The target is a PPM-type phosphatase domain-containing protein from Pseudomonadota.

Target sequence: MLCAMTFQGNASNGLQQDAFFFVDDYYQEALGITPVRQCDDAFCVAVSDGVAESNLSQYASLKTVKTVKQLWQNYLDNSNQSPVMDISKIYEKVATLPKRFYGASATLALVYRTFAKDNQSNSSVVIKHIGDSRVYHFSAMTKTWRCITRDHNLLNQIVDEQAAAENRQADFGKYNQEGMASPLYALTDCLIADSDLDNNPMPAYDSQTLAVSSDDCLVVCTDGVHDLVPCEEWQNIDKHTDLQAWLKQLRKQIYAAKGRAYDNATAILVRFDKH

Starting minibinder: MDSEVIRAFLELAIAMEKMGSKDFREFYRLMAKFRIAKRKGDKEGLEKLYEELKREIEEMEKKMR

Computed backbone of the complex, before any changes:
Amino acid sequence: MLCAMTFQGNASNGLQQDAFFFVDDYYQEALGITPVRQCDDAFCVAVSDGVAESNLSQYASLKTVKTVKQLWQNYLDNSNQSPVMDISKIYEKVATLPKRFYGASATLALVYRTFAKDNQSNSSVVIKHIGDSRVYHFSAMTKTWRCITRDHNLLNQIVDEQAAAENRQADFGKYNQEGMASPLYALTDCLIADSDLDNNPMPAYDSQTLAVSSDDCLVVCTDGVHDLVPCEEWQNIDKHTDLQAWLKQLRKQIYAAKGRAYDNATAILVRFDKH
Amino acid sequence: MDSEVIRAFLELAIAMEKMGSKDFREFYRLMAKFRIAKRKGDKEGLEKLYEELKREIEEMEKKMR
Repeated sequence: MLCAMTFQGNASNGLQQDAFFFVDDYYQEALGITPVRQCDDAFCVAVSDGVAESNLSQYASLKTVKTVKQLWQNYLDNSNQSPVMDISKIYEKVATLPKRFYGASATLALVYRTFAKDNQSNSSVVIKHIGDSRVYHFSAMTKTWRCITRDHNLLNQIVDEQAAAENRQADFGKYNQEGMASPLYALTDCLIADSDLDNNPMPAYDSQTLAVSSDDCLVVCTDGVHDLVPCEEWQNIDKHTDLQAWLKQLRKQIYAAKGRAYDNATAILVRFDKH
Repeated sequence: MDSEVIRAFLELAIAMEKMGSKDFREFYRLMAKFRIAKRKGDKEGLEKLYEELKREIEEMEKKMR
């Protein structure tokens, strides 16, 4: 089952730069909390946050999710074609926006599951991301939330380089200096409208496969969610949880975060059914 | 070269933190140049950006008095 939440931030100046693809259509508006949708064997969801460095970044996030819709529809029309959900196509569509949009940029967090083949169940999702929109996993076995994605920001790049030089696994970079947004969270990779497609290499992106079990959940969200409410503060969830009520509680936690400007927030909740 | 530029951004961010700067316009302008140069594989652009970053760091350090 799937449910989404969107709302307007207090720092957005009336602009909605969050866009999302939810099952069968894309949106760039504050919808509140959606009705619950049933999760078929194959599904696709995505969020895209327009990067505030450009006043036009809402057009980059919108183009991103429009392209997600087109690629997903292409897969549904011909499920034997490869590659599925080709990030280079999304990059191309954003990069070739008209000149008036140059500098507009967006993140992407994309989750999909393809149809099962040869009577085998497909218990895995594919996760692809660029930037600092995130995918979180709730394990029904451990009853814990974990961040699956790693932000493409300056801080994490530095942390990764240190860990590699020391031949160890990198920790998730956090900068907790009191009273200030850090430029260390500036994105190192994003989708960007650009005039030089032929000489413009594709941005770095991550792709991974995650095995999911019955009653596991995913949250796909923009930084308007995870900057204010760390996943350690999210409620646990089970097969009996009302998904709309769960998202209402998360929204309440975001609203309770005070003394900070906050951006638009988008979250898509997925719970995997048992069969 | 990407690593040298990234370390220069770290030095600039530290200098800005020490000053208590709230104006990140120049930092984000330089980050936009970095994203473009990195995506193009523009080694000369990265070298020019590195020198620009070192100049900005020096200017910030002079202001700390």

Every structure and outcome here is a computed prediction, and no binding has been measured.

## Round 1: Position 39

What happens when the binder's second helix takes the mutation arginine 39 to phenylalanine?

Result: The mutation is predicted to be neutral, and the starting design remains the incumbent. Neither version can be placed reliably on the target, so there are no trustworthy contacts by which to judge this exchange of a positive charge for an aromatic ring.

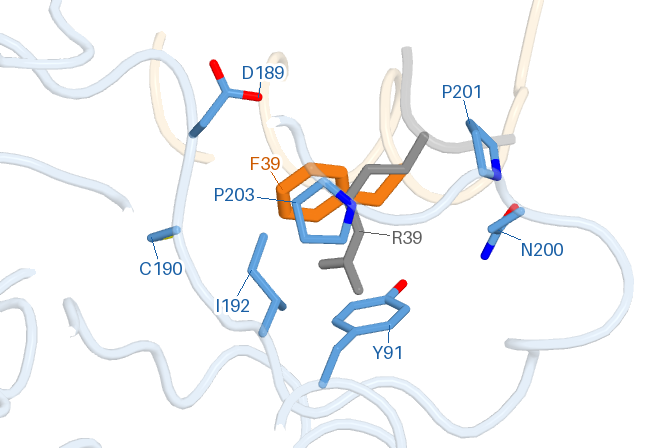
Arginine 39 to phenylalanine near target Tyr91, Ile192 and Pro203, with the old side chain gray, the new one orange and target residues blue. Here and below, any dashes link polar atoms that lie close in one sampled model; some don't hold up in repeat predictions, and the text doesn't count them.

## Round 2: Position 9

In the first helix, what does phenylalanine 9 to leucine do?

Result: It comes out level in the prediction and is not kept. The smaller, still hydrophobic side chain rests against target Leu154, but this contact brings no clear advantage over the incumbent.

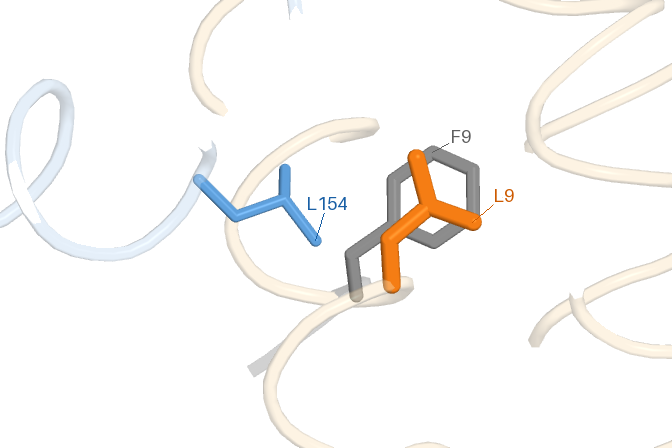
Phenylalanine 9 to leucine, beside target Leu154.

## Round 3: Position 38

How does lysine 38 to phenylalanine fare in the second helix?

Result: It is predicted to be deleterious and is dropped. A flexible, charged side chain gives way to a rigid, nonpolar ring. With the placement of both designs uncertain, contacts cannot explain the loss.

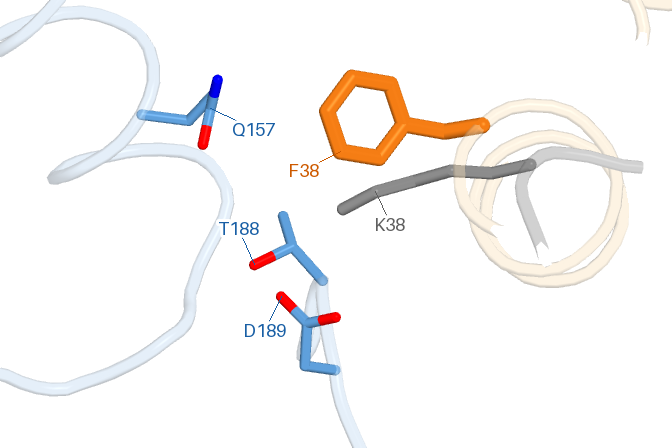
Lysine 38 to phenylalanine, with target Gln157, Thr188 and Asp189.

## Round 4: Position 13

Does alanine 13 to serine, which adds a hydroxyl to the first helix, make a difference?

Result: The prediction is essentially unchanged, and alanine stays. Ser13 lies against target Pro183 and Leu184, whose nonpolar side chains offer a hydroxyl no hydrogen-bonding partner, which may be why nothing is gained.

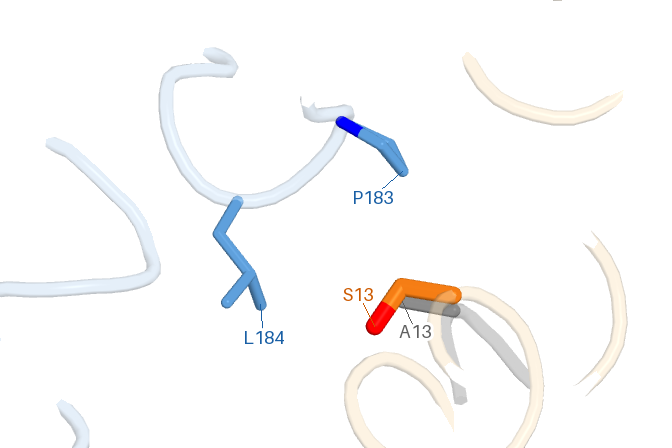
Alanine 13 to serine, beside target Pro183 and Leu184.

## Round 5: Position 21

What follows from serine 21 to tryptophan in the loop between the binder's helices?

Result: This mutation is predicted to be neutral and is set aside. Despite the much larger side chain, the binder still has no well-defined position on the target.

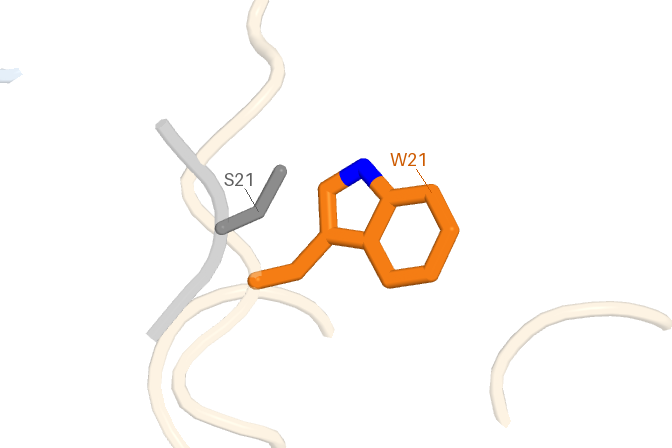
Serine 21 to tryptophan, with no target residue near enough to draw.

## Round 6: Positions 17 and 40

What if glutamate 17 to methionine and lysine 40 to serine remove a charge from each helix?

Result: The pair comes out even in the prediction, so the incumbent stands. Met17 touches target Ala181, a reasonable nonpolar match, while Ser40 finds no lasting partner. Their separate effects are unknown.

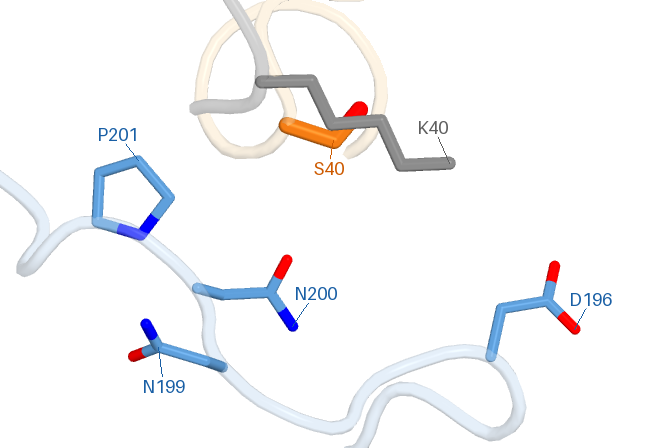
Lysine 40 to serine, with target Asp196, Asn199, Asn200 and Pro201.

## Round 7: Positions 9 and 40

How does the design respond to phenylalanine 9 to aspartate together with lysine 40 to asparagine?

Result: It comes out behind in the prediction, and both mutations are discarded. Neither design docks reliably. Since leucine at position 9 meets target Leu154 in round 2, aspartate may put a charge against a hydrophobic surface, but the mutation at position 40 could also be responsible.

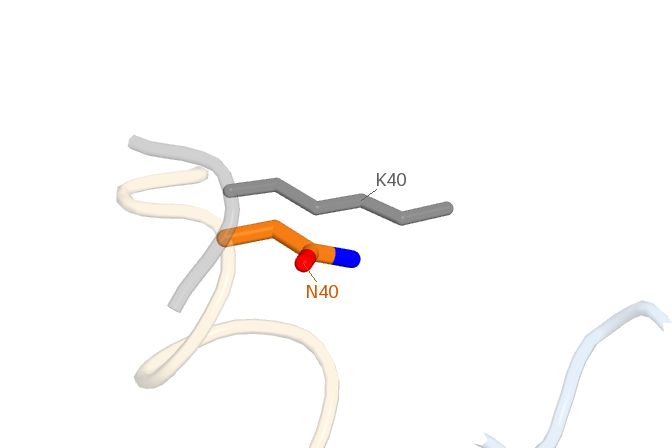
Lysine 40 to asparagine, with the old binder laid onto the new pose and no target residue near enough to draw.

## Round 8: Positions 17 and 35

What comes of pairing glutamate 17 to glutamine, in the first helix, with arginine 35 to phenylalanine, in the second?

Result: The combination is predicted to be deleterious, leaving the starting design in place. Each mutation removes a charge, but without a dependable model of the complex, the loss cannot be traced to either.

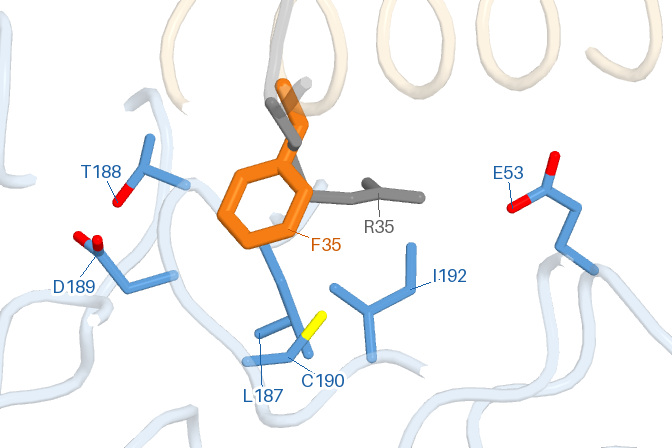
Arginine 35 to phenylalanine, near target Glu53, Leu187, Thr188 and Ile192.

## Round 9: Position 28

Early in the second helix, what is the effect of tyrosine 28 to aspartate?

Result: The modelled interface improves, and this variant becomes the incumbent. The binder now takes a defined position, with Asp28 against target Glu53. Both are negatively charged and would ordinarily repel, so this contact does not explain the gain. One possibility is that removing the bulky tyrosine lets the helix settle onto the target.

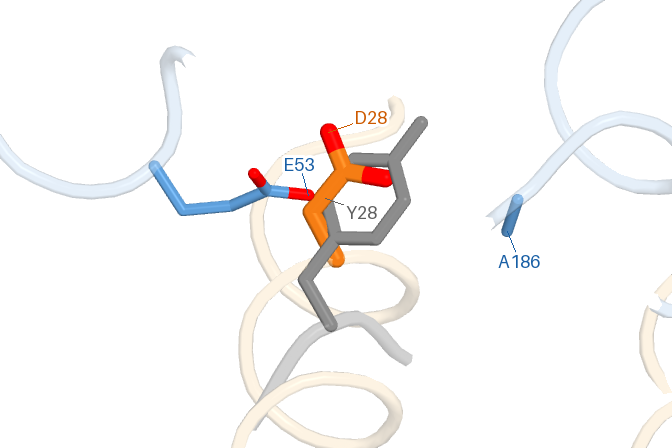
Tyrosine 28 to aspartate, with target Glu53 and Ala186.

## Round 10: Positions 27 and 39

Do phenylalanine 27 to isoleucine and arginine 39 to lysine, both in the second helix, alter the picture?

Result: The modelled interface deteriorates, and neither is kept. In the incumbent, Phe27 leans on target Pro183, while Arg39 hydrogen-bonds to target Tyr91 and lies against both that ring and Pro203. The variant loses its reliable placement. Hydrophobic character and charge are preserved, so shape or reach probably matters at one or both positions.

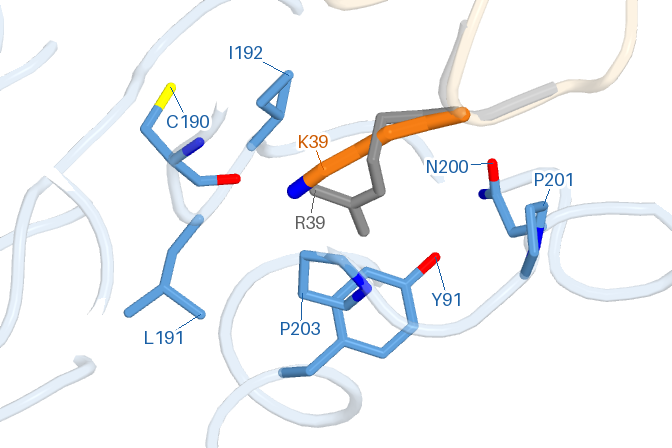
Arginine 39 to lysine, with the variant laid onto the earlier design's pose near target Tyr91, Ile192 and Pro203.

## Round 11: Positions 14 and 17

What do isoleucine 14 to threonine and glutamate 17 to aspartate do in the first helix?

Result: They are predicted to be neutral and are not carried forward. Neither position holds a consistent contact with the target before or after, which probably explains why smaller side chains are tolerated.

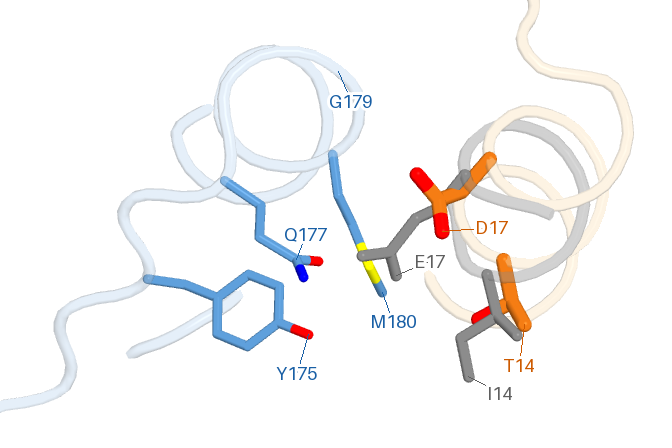
Isoleucine 14 to threonine and glutamate 17 to aspartate, with target Tyr175, Gln177, Gly179 and Met180.

## Round 12: Positions 39 and 40

Near the end of the second helix, how do arginine 39 to glutamine and lysine 40 to arginine fare together?

Result: The pair comes out far ahead in the prediction and joins Asp28 in the incumbent. Gln39 still lies against target Tyr91, though it gives up arginine's hydrogen bond to that residue and its contact with Pro203. It instead hydrogen-bonds to the backbone of target Ile192, while its own backbone bonds to that of target Met202. Arg40 preserves the salt bridge that lysine makes with target Asp194, and binder Lys38 gains a hydrogen bond to the backbone of target Thr188.

Glutamine's shorter side chain and amide group may suit close approach to the target's backbone, but the mutations arrive together and neither can take the credit alone.

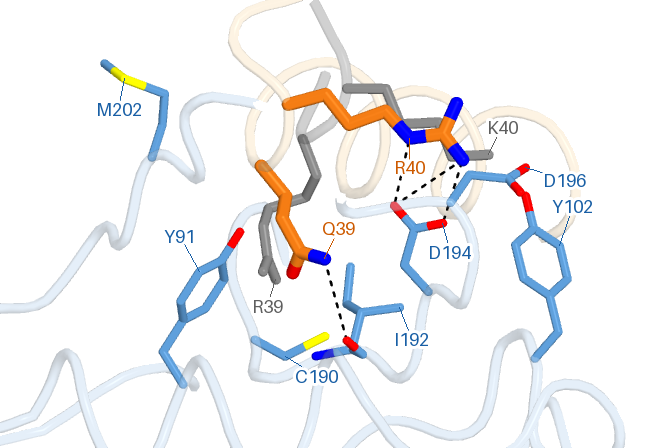
Arginine 39 to glutamine and lysine 40 to arginine, near target Tyr91, Ile192, Asp194 and Met202.

## Round 13: Position 10

What happens when leucine 10 to lysine adds a charge to the first helix?

Result: The modelled interface holds steady, and leucine is retained. Either side chain contacts target Ile158, suggesting that lysine's hydrocarbon stem can stand in for leucine here.

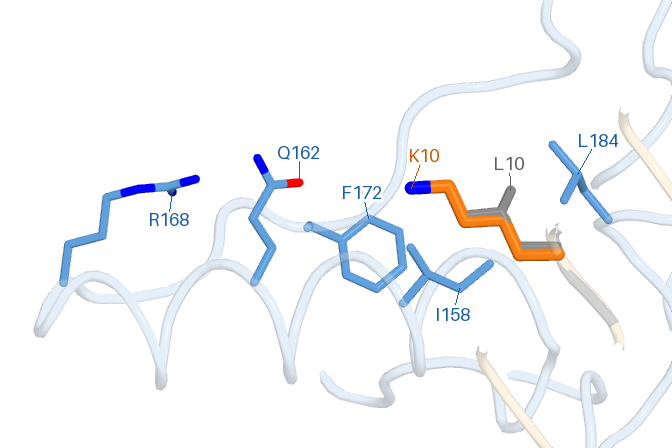
Leucine 10 to lysine, near target Ile158, Gln162, Arg168 and Phe172.

## Round 14: Positions 2 and 13

How does the first helix take aspartate 2 to phenylalanine along with alanine 13 to valine?

Result: The pair is predicted to be beneficial, and both enter the incumbent. Asp2 has no stable partner, whereas Phe2 rests on target Gln157. Ala13 only grazes target Met180 and Pro183, whereas Val13 sits against Pro183 and Leu184. Elsewhere, binder Ile6 gains contact with target Glu161, and binder Phe27 with target Leu154 and Ala186.

Broader nonpolar packing is a plausible cause, and fits the lack of gain from serine at position 13, although valine is not tested alone.

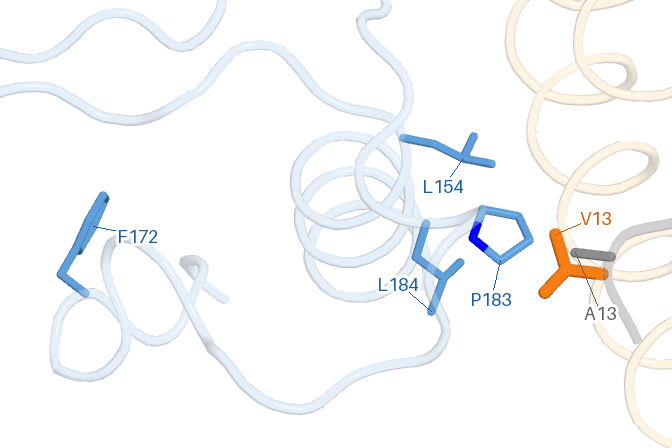
Alanine 13 to valine, with target Leu154, Phe172, Pro183 and Leu184.

## Round 15: Position 22

Does lysine 22 to threonine, in the binder's loop, matter?

Result: It is predicted to be neutral, so lysine remains. Neither residue engages the target consistently, leaving no evident interaction to gain or lose.

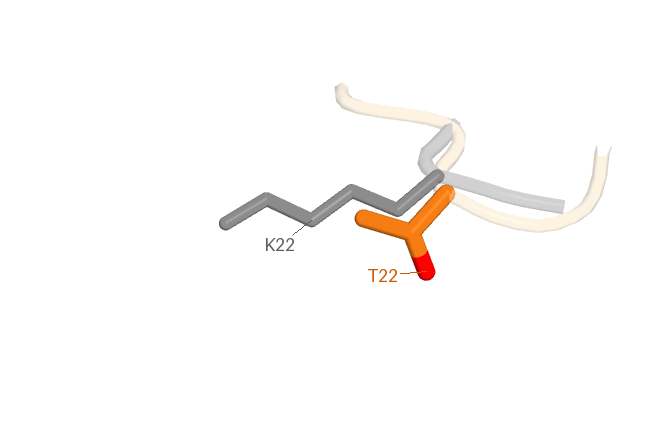
Lysine 22 to threonine, with no target residue near enough to draw.

## Round 16: Position 35

What does arginine 35 to tyrosine bring to the second helix?

Result: The modelled interface deteriorates sharply, and arginine stays. Arg35 forms a salt bridge with target Glu53, hydrogen-bonds to the backbone of Leu187 and lies along Leu187 and Thr188. Tyr35 instead contacts target Thr188, Asp189, Cys190 and Ile192, bonding to the backbone of Cys190. Binder Met31 and Phe34 lose their hold on target Thr188, and binder Gln39 loses its bond to target Ile192 while picking up Pro203.

The ring's new contacts apparently cannot make up for the lost charge pairing and disturbed neighbours. Round 8, which includes phenylalanine here, is consistent with this reading.

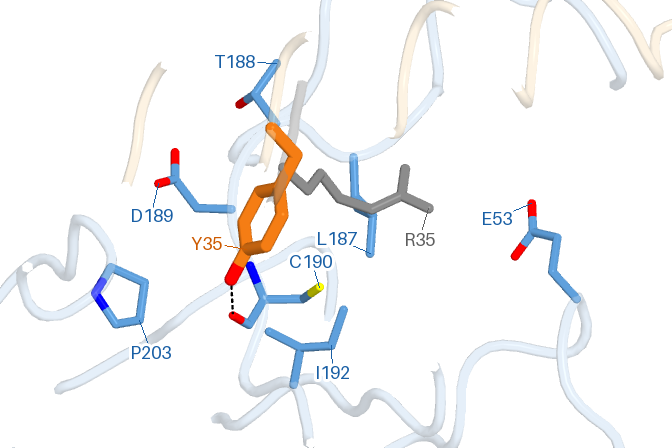
Arginine 35 to tyrosine, near target Glu53, Leu187, Thr188, Cys190 and Ile192.

## Round 17: Positions 27 and 32

What if the second helix carries both phenylalanine 27 to tyrosine and alanine 32 to methionine?

Result: The variant roughly ties with the incumbent in the prediction and is not adopted. Tyr27 keeps contact with target Pro183 and Ala186 and adds a hydrogen bond to the Pro183 backbone, but loses Leu154. Met32 reaches target Ile192, whereas alanine merely brushes Glu53. Binder Arg35 also trades contact with target Thr188 for Ile192. These gains and losses may cancel.

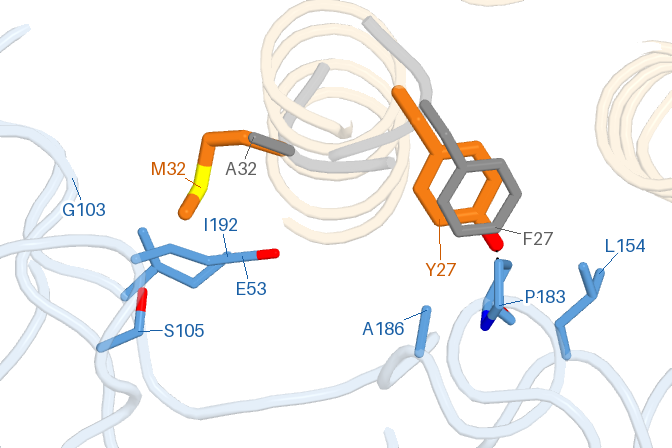
Phenylalanine 27 to tyrosine and alanine 32 to methionine, near target Glu53, Leu154, Pro183, Ala186 and Ile192.

## Round 18: Positions 34 and 40

How do phenylalanine 34 to methionine and arginine 40 to histidine fare in the second helix?

Result: They come out far behind in the prediction and are rejected. Met34 still touches target Thr188, but His40, shorter and usually uncharged, makes a hydrogen bond to target Asp194 in place of the salt bridge. Packing is also lost between binder Ile6 and target Ile158, binder Phe27 and target Leu154, and binder Met31 and target Thr188. Losses along both helices suggest that the binder shifts, and either mutation could contribute.

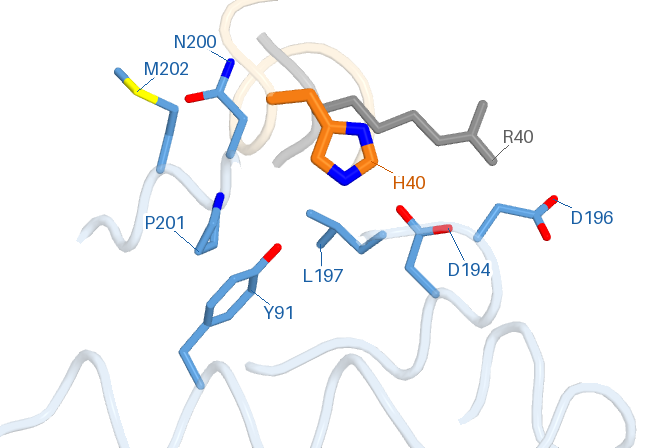
Arginine 40 to histidine, near target Tyr91, Asp194, Asp196 and Leu197.

## What the predictions favor

The best design is the incumbent from round 14, which comes out far ahead of the start in the prediction and has a confidently modelled interface. It carries aspartate 2 to phenylalanine, alanine 13 to valine, tyrosine 28 to aspartate, arginine 39 to glutamine and lysine 40 to arginine.

Final sequence: MFSEVIRAFLELVIAMEKMGSKDFREFDRLMAKFRIAKQRGDKEGLEKLYEELKREIEEMEKKMR

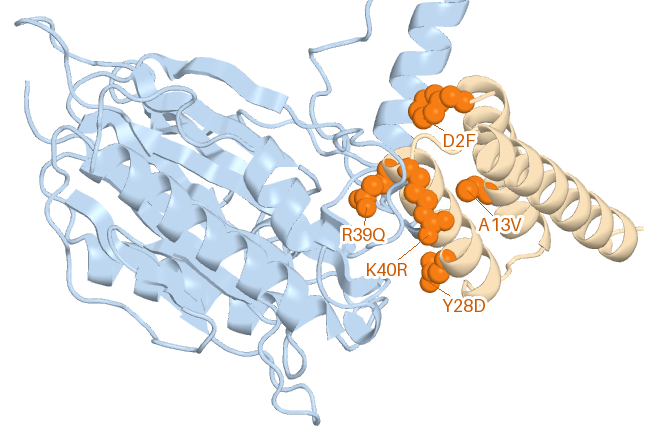
The final complex, with the target pale blue, the binder pale orange and side chains that differ from the start as orange spheres.

On the first helix, the predictions favor a mostly nonpolar face. Binder Phe2, Ile6, Phe9 and Leu10 cover the target helix bearing Leu154, Gln157 and Ile158, and binder Ser3 hydrogen-bonds to its Glu161. Binder Val13, joined by Phe24 from the loop and Phe27 from the second helix, gathers around target Pro183.

On the second helix, they favor positive side chains facing the target's acidic groups: binder Arg35 with Glu53, Lys38 with Asp189, and Arg40 with Asp194. The evidence is strongest for Arg35. Alongside these, nonpolar Met31 and Phe34 cover target Thr188, Ile36 meets target Ile192, and the neutral, polar Gln39 bonds to the Ile192 backbone. At position 28, aspartate is favored over tyrosine, possibly for its size more than its charge.

The predictions argue against aromatic replacements at binder positions 35 and 38. They also disfavor Asp9 with Asn40, Ile27 with Lys39, and especially Met34 with His40, each tested only as a pair. The substitutions tried at positions 14, 21 and 22 bring little change, so the predicted gains lie on the helix faces that meet the target.